# Substitutions in a minibinder against a Vibrio antirestriction protein

A tyrosine on one helix of the target, an antirestriction protein from Vibrio, marks the place where the binder's third and fourth helices both meet the site. It belongs to a largely helical surface rich in aromatic rings, with histidines, asparagines and a glutamine among them. The binder is a 92-residue minibinder. All structures and binding effects described here are predicted by computation, and none is an experimental result.

Target sequence: MIASFIIPTEERLNFLPSMAEKYLHFENLLYHFADQFIEGYNGGYWEFVGLSNGGQFVFPKMKTPITLDNPNNFAKVTLSDESAGICIMLATLSNFACHEYYYGEEKEVERLSTYHALLMEYAQQHSEWDKIEVFID

Starting binder sequence: SLEEKVFEFLKSVLGEEASDETLRAIAKDFYARFEKIMDEVESDDEALEQSVEAFLEAVKEHGYELSEMGNIMLFYFAPNLIKASRKLRRAQ

Predicted complex (target, then binder):
Amino acid sequence: MIASFIIPTEERLNFLPSMAEKYLHFENLLYHFADQFIEGYNGGYWEFVGLSNGGQFVFPKMKTPITLDNPNNFAKVTLSDESAGICIMLATLSNFACHEYYYGEEKEVERLSTYHALLMEYAQQHSEWDKIEVFID
Amino acid sequence: SLEEKVFEFLKSVLGEEASDETLRAIAKDFYARFEKIMDEVESDDEALEQSVEAFLEAVKEHGYELSEMGNIMLFYFAPNLIKASRKLRRAQ
């Protein structure tokens, strides 16, 4: 069973750099996906979550339930703020790894794929896995 | 239509630089190449590589270039387009 914990504010500076060398582009992609997929997204505050298996994710502090609508794959699900964050982070990690793979950045692909796998393990134990699974595929 | 989805993606990454008429021309050009890739290429990895190249070439041939962010977004759009095309072809 993978436990979750809130990452303290003073430790958040290293959150994105730990996952990607191009962490500013990663951050931009993550917030772009939030804007694109979250119905009624208003920018607001994001919570930072660490996982006992070494994974991590962020989620938007919004009124729940949140509806995610992906026009590119026709997925539409309604779920918690935590689950929305998991979905968006998985999509961001997967997309960014694909980009790094195309450009031959093998070490970056390995790192991003590791974080993707760790977060996927947590997602699969989550009570809303059935909805998360629909969104990510 | 999938070509319309290509136009909407182009608008999201180039809409401030090119007119809708230009974006539709790029979409039409790319989509013709994409259909040939989907006809001839069975491997999803190979189809992705060729589709990304075809997209970038179509954009460049019309006098434009994606920003770094637009290029990154292409690696989200293209796999989804391939998946959608596979589903439609299977239903036929």

In the starting model, binder Glu49 and Val52 on helix 3 rest against that tyrosine, target Tyr102, and binder Lys5 on helix 1 touches target Phe74. The remaining contacts come from helix 4, between binder Glu68 and Asn80. Each candidate makes one substitution in the running best, which is initially the starting design, and is compared with it.

## Phe75Trp

The binder substitution Phe75Trp is expected to reduce affinity. Phe75 sits on helix 4, where its ring lies against target Cys98, His99, Tyr102 and Tyr103. Tryptophan is also aromatic, but its fused rings may be too broad for this space. The candidate cannot be placed reliably on the target, so crowding is only an inference. The starting design remains the running best.

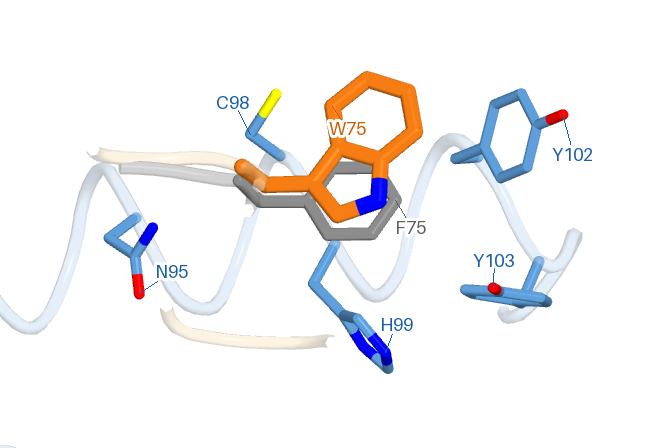
Phe75Trp, with the old binder side chain in gray, the new one in orange, and target Asn95, Cys98, His99, Tyr102 and Tyr103 in blue. Here and below, any dashes link polar atoms that lie close in one sampled model; the text goes by what most predictions agree on, which may be fewer bonds.

## Met69Glu

Met69Glu leaves predicted affinity about the same. On binder helix 4, methionine lies against target Asn28 and Leu29. Glutamate gives up Leu29 and instead touches and hydrogen-bonds to target His25 and Asn28, while binder Tyr76 gains a contact with target Gln36. The new bonds may just offset the lost nonpolar contact and the cost of drawing a charge out of water. Met69 stays.

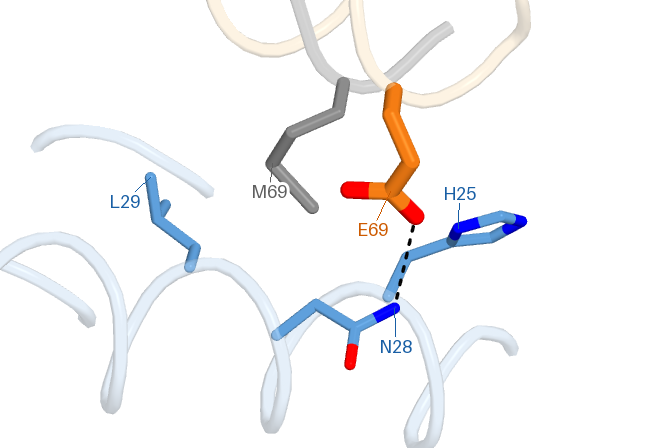
Met69Glu on the binder, beside target His25, Asn28 and Leu29.

## Tyr76Leu

Tyr76Leu is predicted to destabilize the complex. From helix 4, binder Tyr76 reaches target Phe33, Phe37, Asn72 and Asn95, with a hydrogen bond to target Asn70 and a backbone hydrogen bond to Asn95. The leucine candidate has no dependable bound arrangement. A branched, purely nonpolar side chain may be a poor match for a patch that mixes rings with amides. The substitution is dropped.

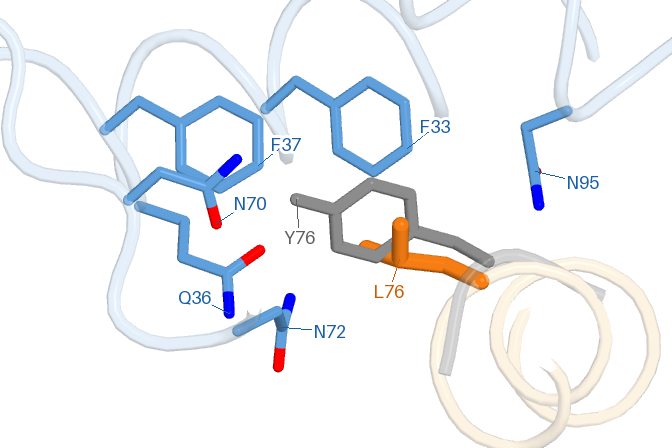
Tyr76Leu on the binder, with target Phe33, Gln36, Phe37, Asn70, Asn72 and Asn95.

## Ile72Ser

The Ile72Ser substitution is expected to hurt. Binder Ile72, on helix 4, nestles among target His25, Leu29, Phe96 and His99 and makes a backbone hydrogen bond to target Asn95. With serine, the binder's position becomes uncertain. A small polar side chain probably leaves much of this nonpolar surface uncovered. The running best keeps isoleucine.

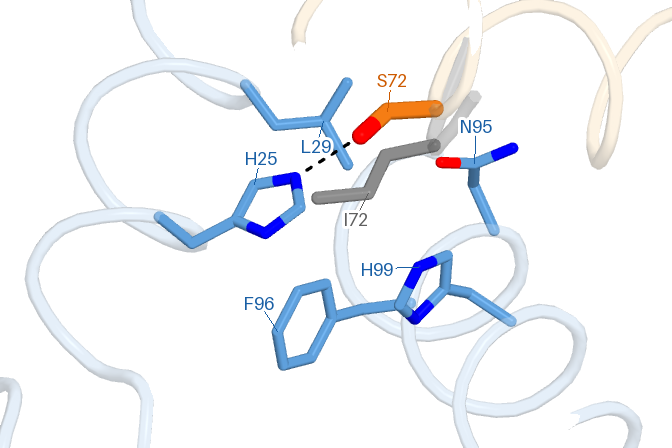
Ile72Ser on the binder, among target His25, Leu29, Asn95, Phe96 and His99.

## Ile72Phe

With Ile72Phe, the complex is predicted to be about as stable as before. Phenylalanine retains the contacts with target His25, Phe96 and His99 and the backbone bond to Asn95, but loses Leu29. Elsewhere, binder Met69 picks up target His32, and binder Lys83 meets target Asp137. Taken with the serine result, this suggests that the position needs hydrophobic bulk but allows some freedom of shape. The substitution is not carried forward.

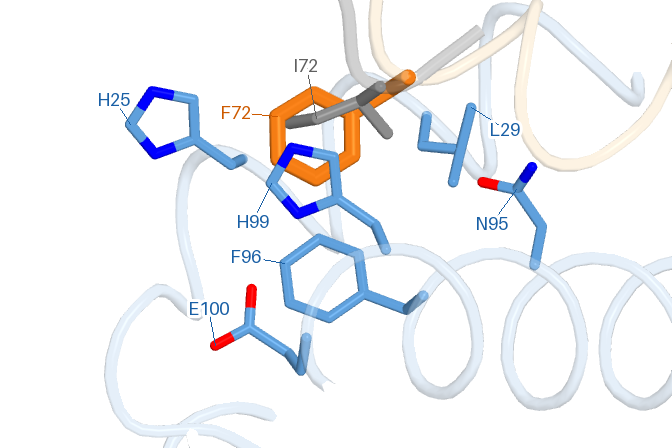
Ile72Phe on the binder, with target His25, Leu29, Asn95, Phe96, His99 and Glu100.

## Tyr76Gln

Tyr76Gln is expected to enhance affinity. Glutamine keeps the contact with target Phe33 and the backbone bond to target Asn95. It gives up the tyrosine's packing against target Phe37, Asn72 and Asn95, and its hydrogen bond goes to target Gln36 in place of Asn70. Since leucine is also smaller than tyrosine yet fares worse, size alone is an unlikely explanation. A flexible amide that finds a polar partner is more plausible. This candidate becomes the running best.

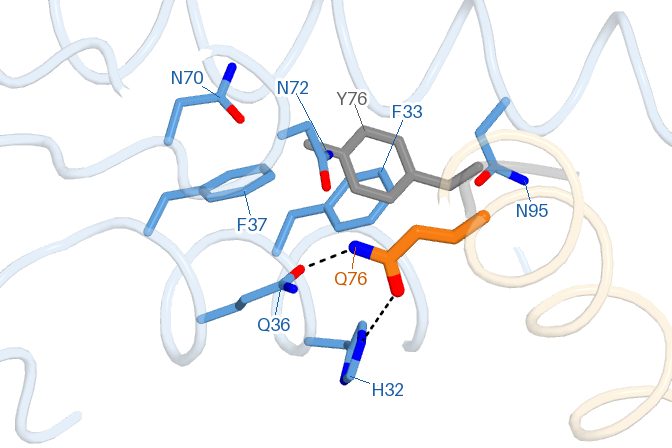
Tyr76Gln on the binder, facing target His32, Phe33, Gln36, Phe37, Asn70, Asn72 and Asn95.

## Phe75Trp in the Gln76 design

Made next to Gln76, Phe75Trp is predicted to destabilize the complex severely. Binder Phe75 still sits against target Cys98, His99, Tyr102 and Tyr103 in the running best, and tryptophan again leaves the binding mode unresolved. A smaller neighbour apparently does nothing to accommodate the larger ring system. Phe75 is retained.

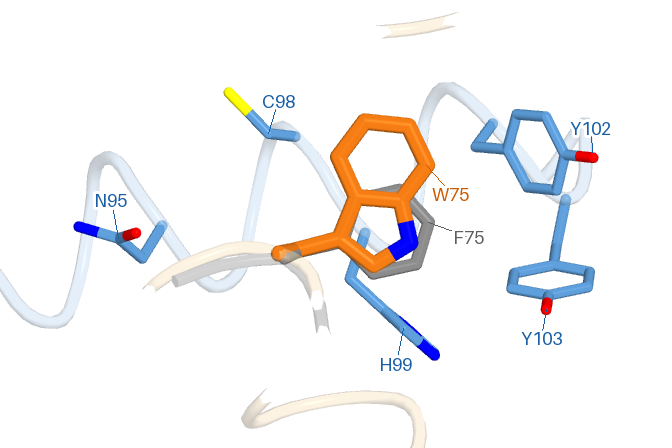
Phe75Trp in the Gln76 binder, with target Asn95, Cys98, His99, Tyr102 and Tyr103.

## Gln76Met

Reduced affinity is expected from Gln76Met. Methionine preserves the contact with target Phe33 and the backbone bond to target Asn95, but the hydrogen bond to target Gln36 disappears. Binder Met69 also loses a contact it has with target His25 in the running best, and binder Ile72 loses its backbone bond to Asn95. Methionine and glutamine have similar reach, so the comparison points to the amide as the useful feature. Gln76 stays.

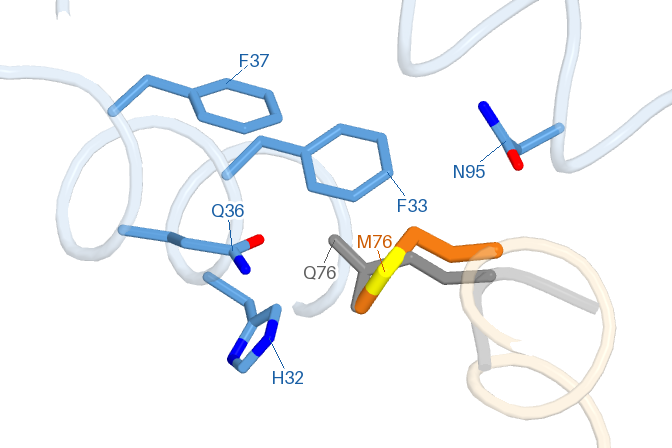
Gln76Met on the binder, near target His32, Phe33, Gln36, Phe37 and Asn95.

## Leu48Arg

Leu48Arg is expected to hurt a great deal. Binder Leu48, on helix 3, has no persistent contact with the target, and the arginine candidate yields no trustworthy complex, so direct contacts do not explain the result. One possibility is that a long, charged side chain disturbs the binder's own packing next to Glu49 and Val52. The candidate is set aside.

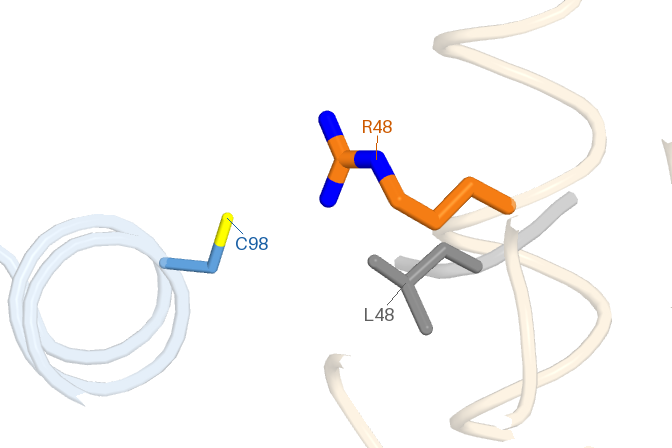
Leu48Arg on the binder, shown with target Cys98.

## Glu68His

The complex is predicted to be less stable with Glu68His. In the running best, binder Glu68 on helix 4 forms a salt bridge with target Lys22 and leans on target His25. Histidine keeps only the His25 contact. Being mostly uncharged at neutral pH, it is a poor partner for lysine, and the missing charge pair is the likely cost. Glutamate is kept.

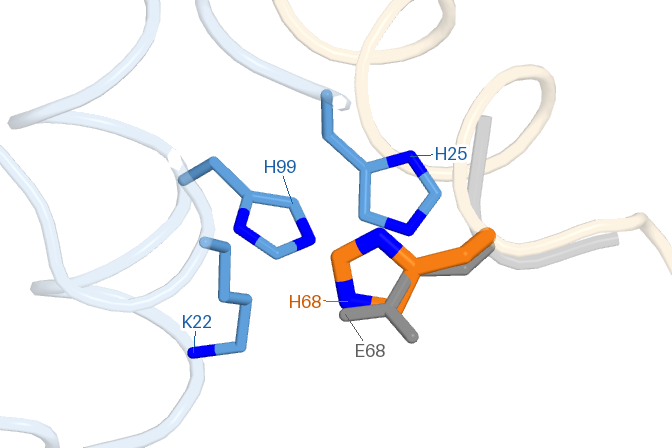
Glu68His on the binder, with target Lys22, His25 and His99.

## Phe75Val

Phe75Val is expected to reduce affinity sharply. The substitution removes the ring that spans target Cys98, His99, Tyr102 and Tyr103, and no reliable placement of the candidate emerges. Valine is probably too short to cover that surface, and its branching near the backbone is generally unfavorable in a helix. The running best is unchanged.

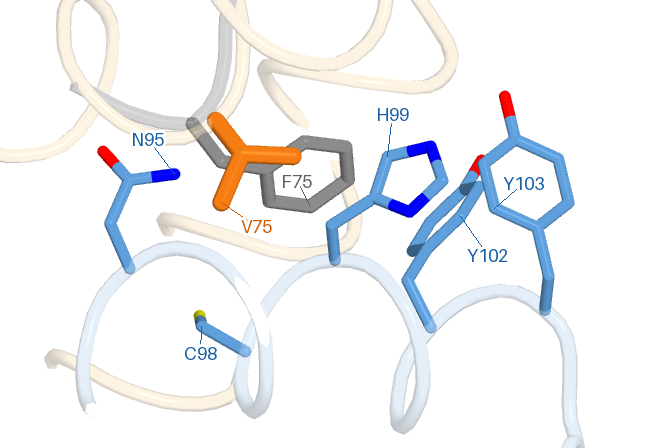
Phe75Val laid onto the earlier design's pose, with target Asn95, Cys98, His99, Tyr102 and Tyr103.

## Met73Leu

Met73Leu is predicted to stabilize the complex greatly. In the running best, binder Met73 on helix 4 only grazes target His32, whereas leucine settles against it. Leucine suits a helix and has less flexibility to lose on binding than methionine, which may let it present a steadier surface to the histidine ring. The visible change is modest for so large an effect and may not be the whole explanation. The running best now carries Met73Leu + Tyr76Gln.

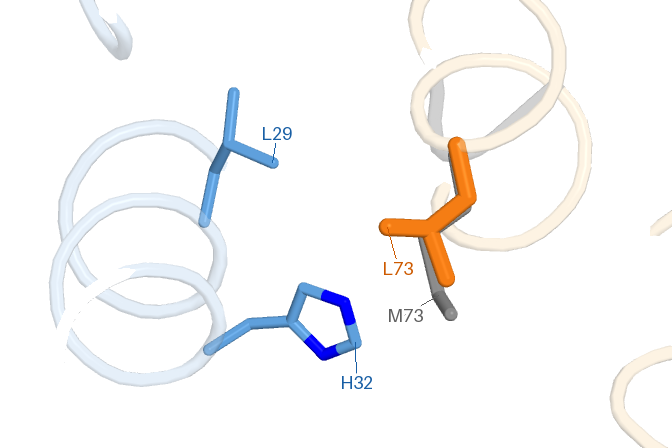
Met73Leu on the binder, beside target Leu29 and His32.

## Pro79Tyr

A large loss of affinity is expected from Pro79Tyr. Neither proline nor tyrosine at this position on binder helix 4 makes lasting contact with the target, so the contacts offer no explanation. Proline constrains the backbone and may shape the helix in a way that positions the nearby interface residues. Pro79 remains.

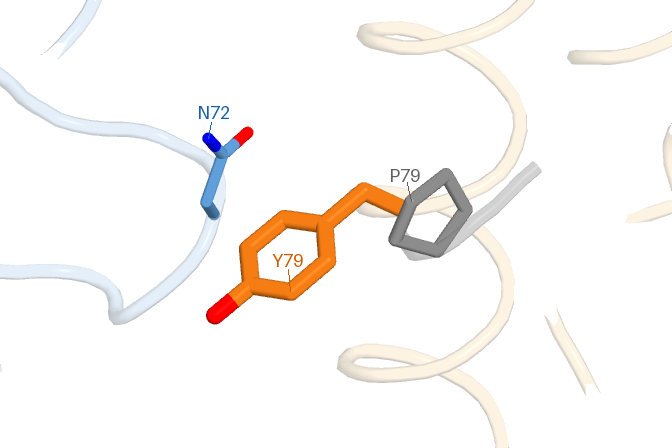
Pro79Tyr on the binder, shown with target Asn72.

## Phe75Trp in the Leu73 + Gln76 design

With Leu73 and Gln76 both present, Phe75Trp is expected to hurt badly. The phenylalanine's contacts with target Cys98, His99, Tyr102 and Tyr103 once more give way to an uncertain complex. Tryptophan's setback in each background suggests a limit set by the space around position 75 itself. The substitution is not kept.

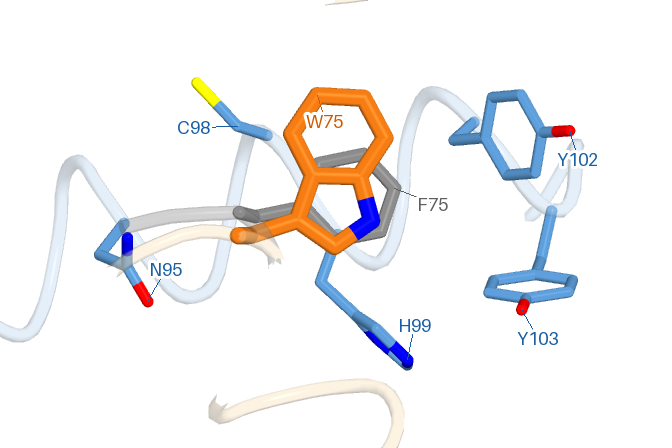
Phe75Trp in the Leu73 + Gln76 binder, with target Asn95, Cys98, His99, Tyr102 and Tyr103.

## Phe75Tyr

Phe75Tyr is predicted to be strongly destabilizing. Tyrosine adds only a hydroxyl to the ring that lies against target Cys98, His99, Tyr102 and Tyr103, yet the candidate has no well-defined position on the target. The hydroxyl may lack room, or it may be buried without a hydrogen-bond partner. The running best keeps phenylalanine.

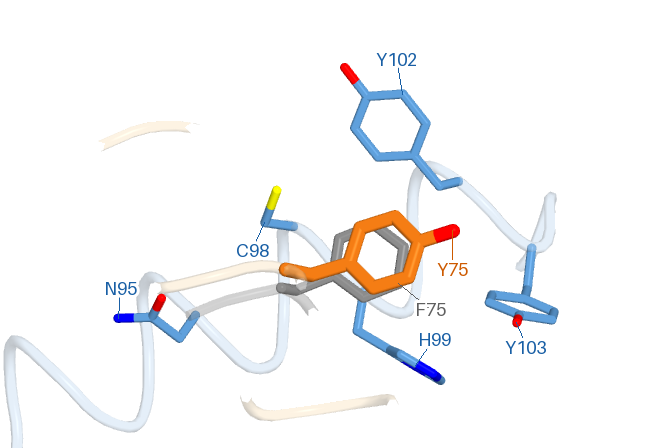
Phe75Tyr on the binder, among target Asn95, Cys98, His99, Tyr102 and Tyr103.

## Phe75Ile

Affinity is expected to fall steeply with Phe75Ile. Whether any of the ring's contacts with target Cys98, His99, Tyr102 and Tyr103 survive is unclear, because the modelled complex is unreliable. Like valine, isoleucine is nonpolar and branched but has no flat aromatic face, so hydrophobicity alone seems insufficient here. Phe75 stays.

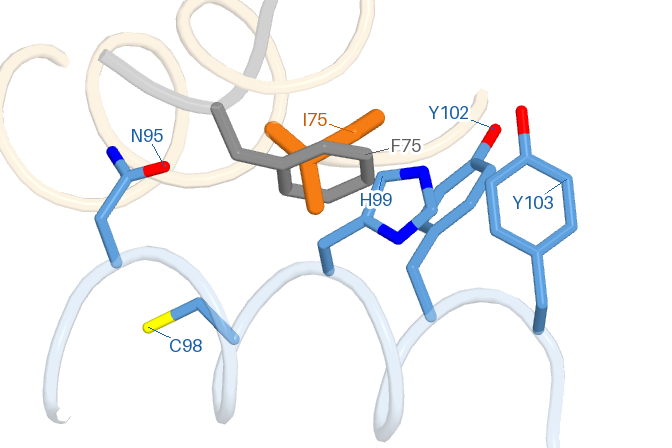
Phe75Ile on the binder, with target Asn95, Cys98, His99, Tyr102 and Tyr103.

## Met73Leu + Tyr76Gln

The best design overall is Met73Leu + Tyr76Gln. Its interface is modelled with confidence, and it is predicted to form a much more stable complex than the starting design.

Final binder sequence: SLEEKVFEFLKSVLGEEASDETLRAIAKDFYARFEKIMDEVESDDEALEQSVEAFLEAVKEHGYELSEMGNILLFQFAPNLIKASRKLRRAQ

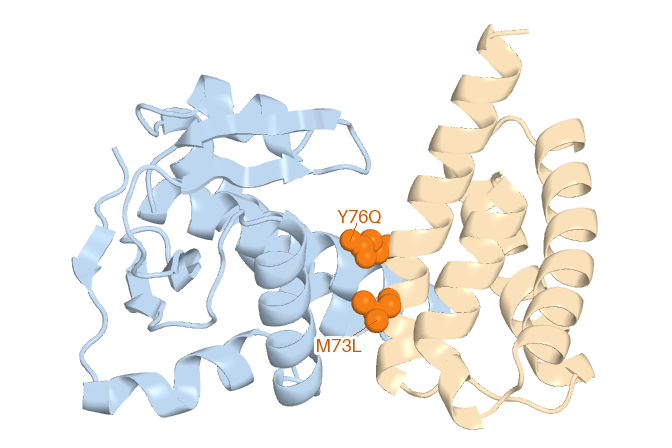
The whole final complex, with the target in pale blue, the binder in pale orange, and the side chains from Met73Leu + Tyr76Gln as orange spheres.

## What this target wants from a binder

The predictions favor an interface carried by binder helix 4, with closely fitted nonpolar side chains at its center. Position 75 calls for phenylalanine against target Cys98, His99, Tyr102 and Tyr103. Binder position 72 needs hydrophobic bulk near target His25, Phe96 and His99, which isoleucine and phenylalanine supply about equally well. At binder position 73, leucine against target His32 is much preferred to methionine.

Around this center, the predictions favor matched polar partners: binder Gln76 with target Gln36, and binder Glu68 with target Lys22. Binder position 69 accepts methionine or glutamate. The final model also has hydrogen bonds from binder Asn71 to target Tyr103 and from binder Asn80 to target Asn72, with binder Glu49 and Val52 against target Tyr102, although no candidate tests these positions.

The predictions argue against tryptophan, tyrosine, valine or isoleucine at binder position 75, serine at 72, leucine or methionine at 76, and histidine at 68. They also favor keeping binder Leu48 over arginine and Pro79 over tyrosine, since even residues with no steady target contact can be costly to replace.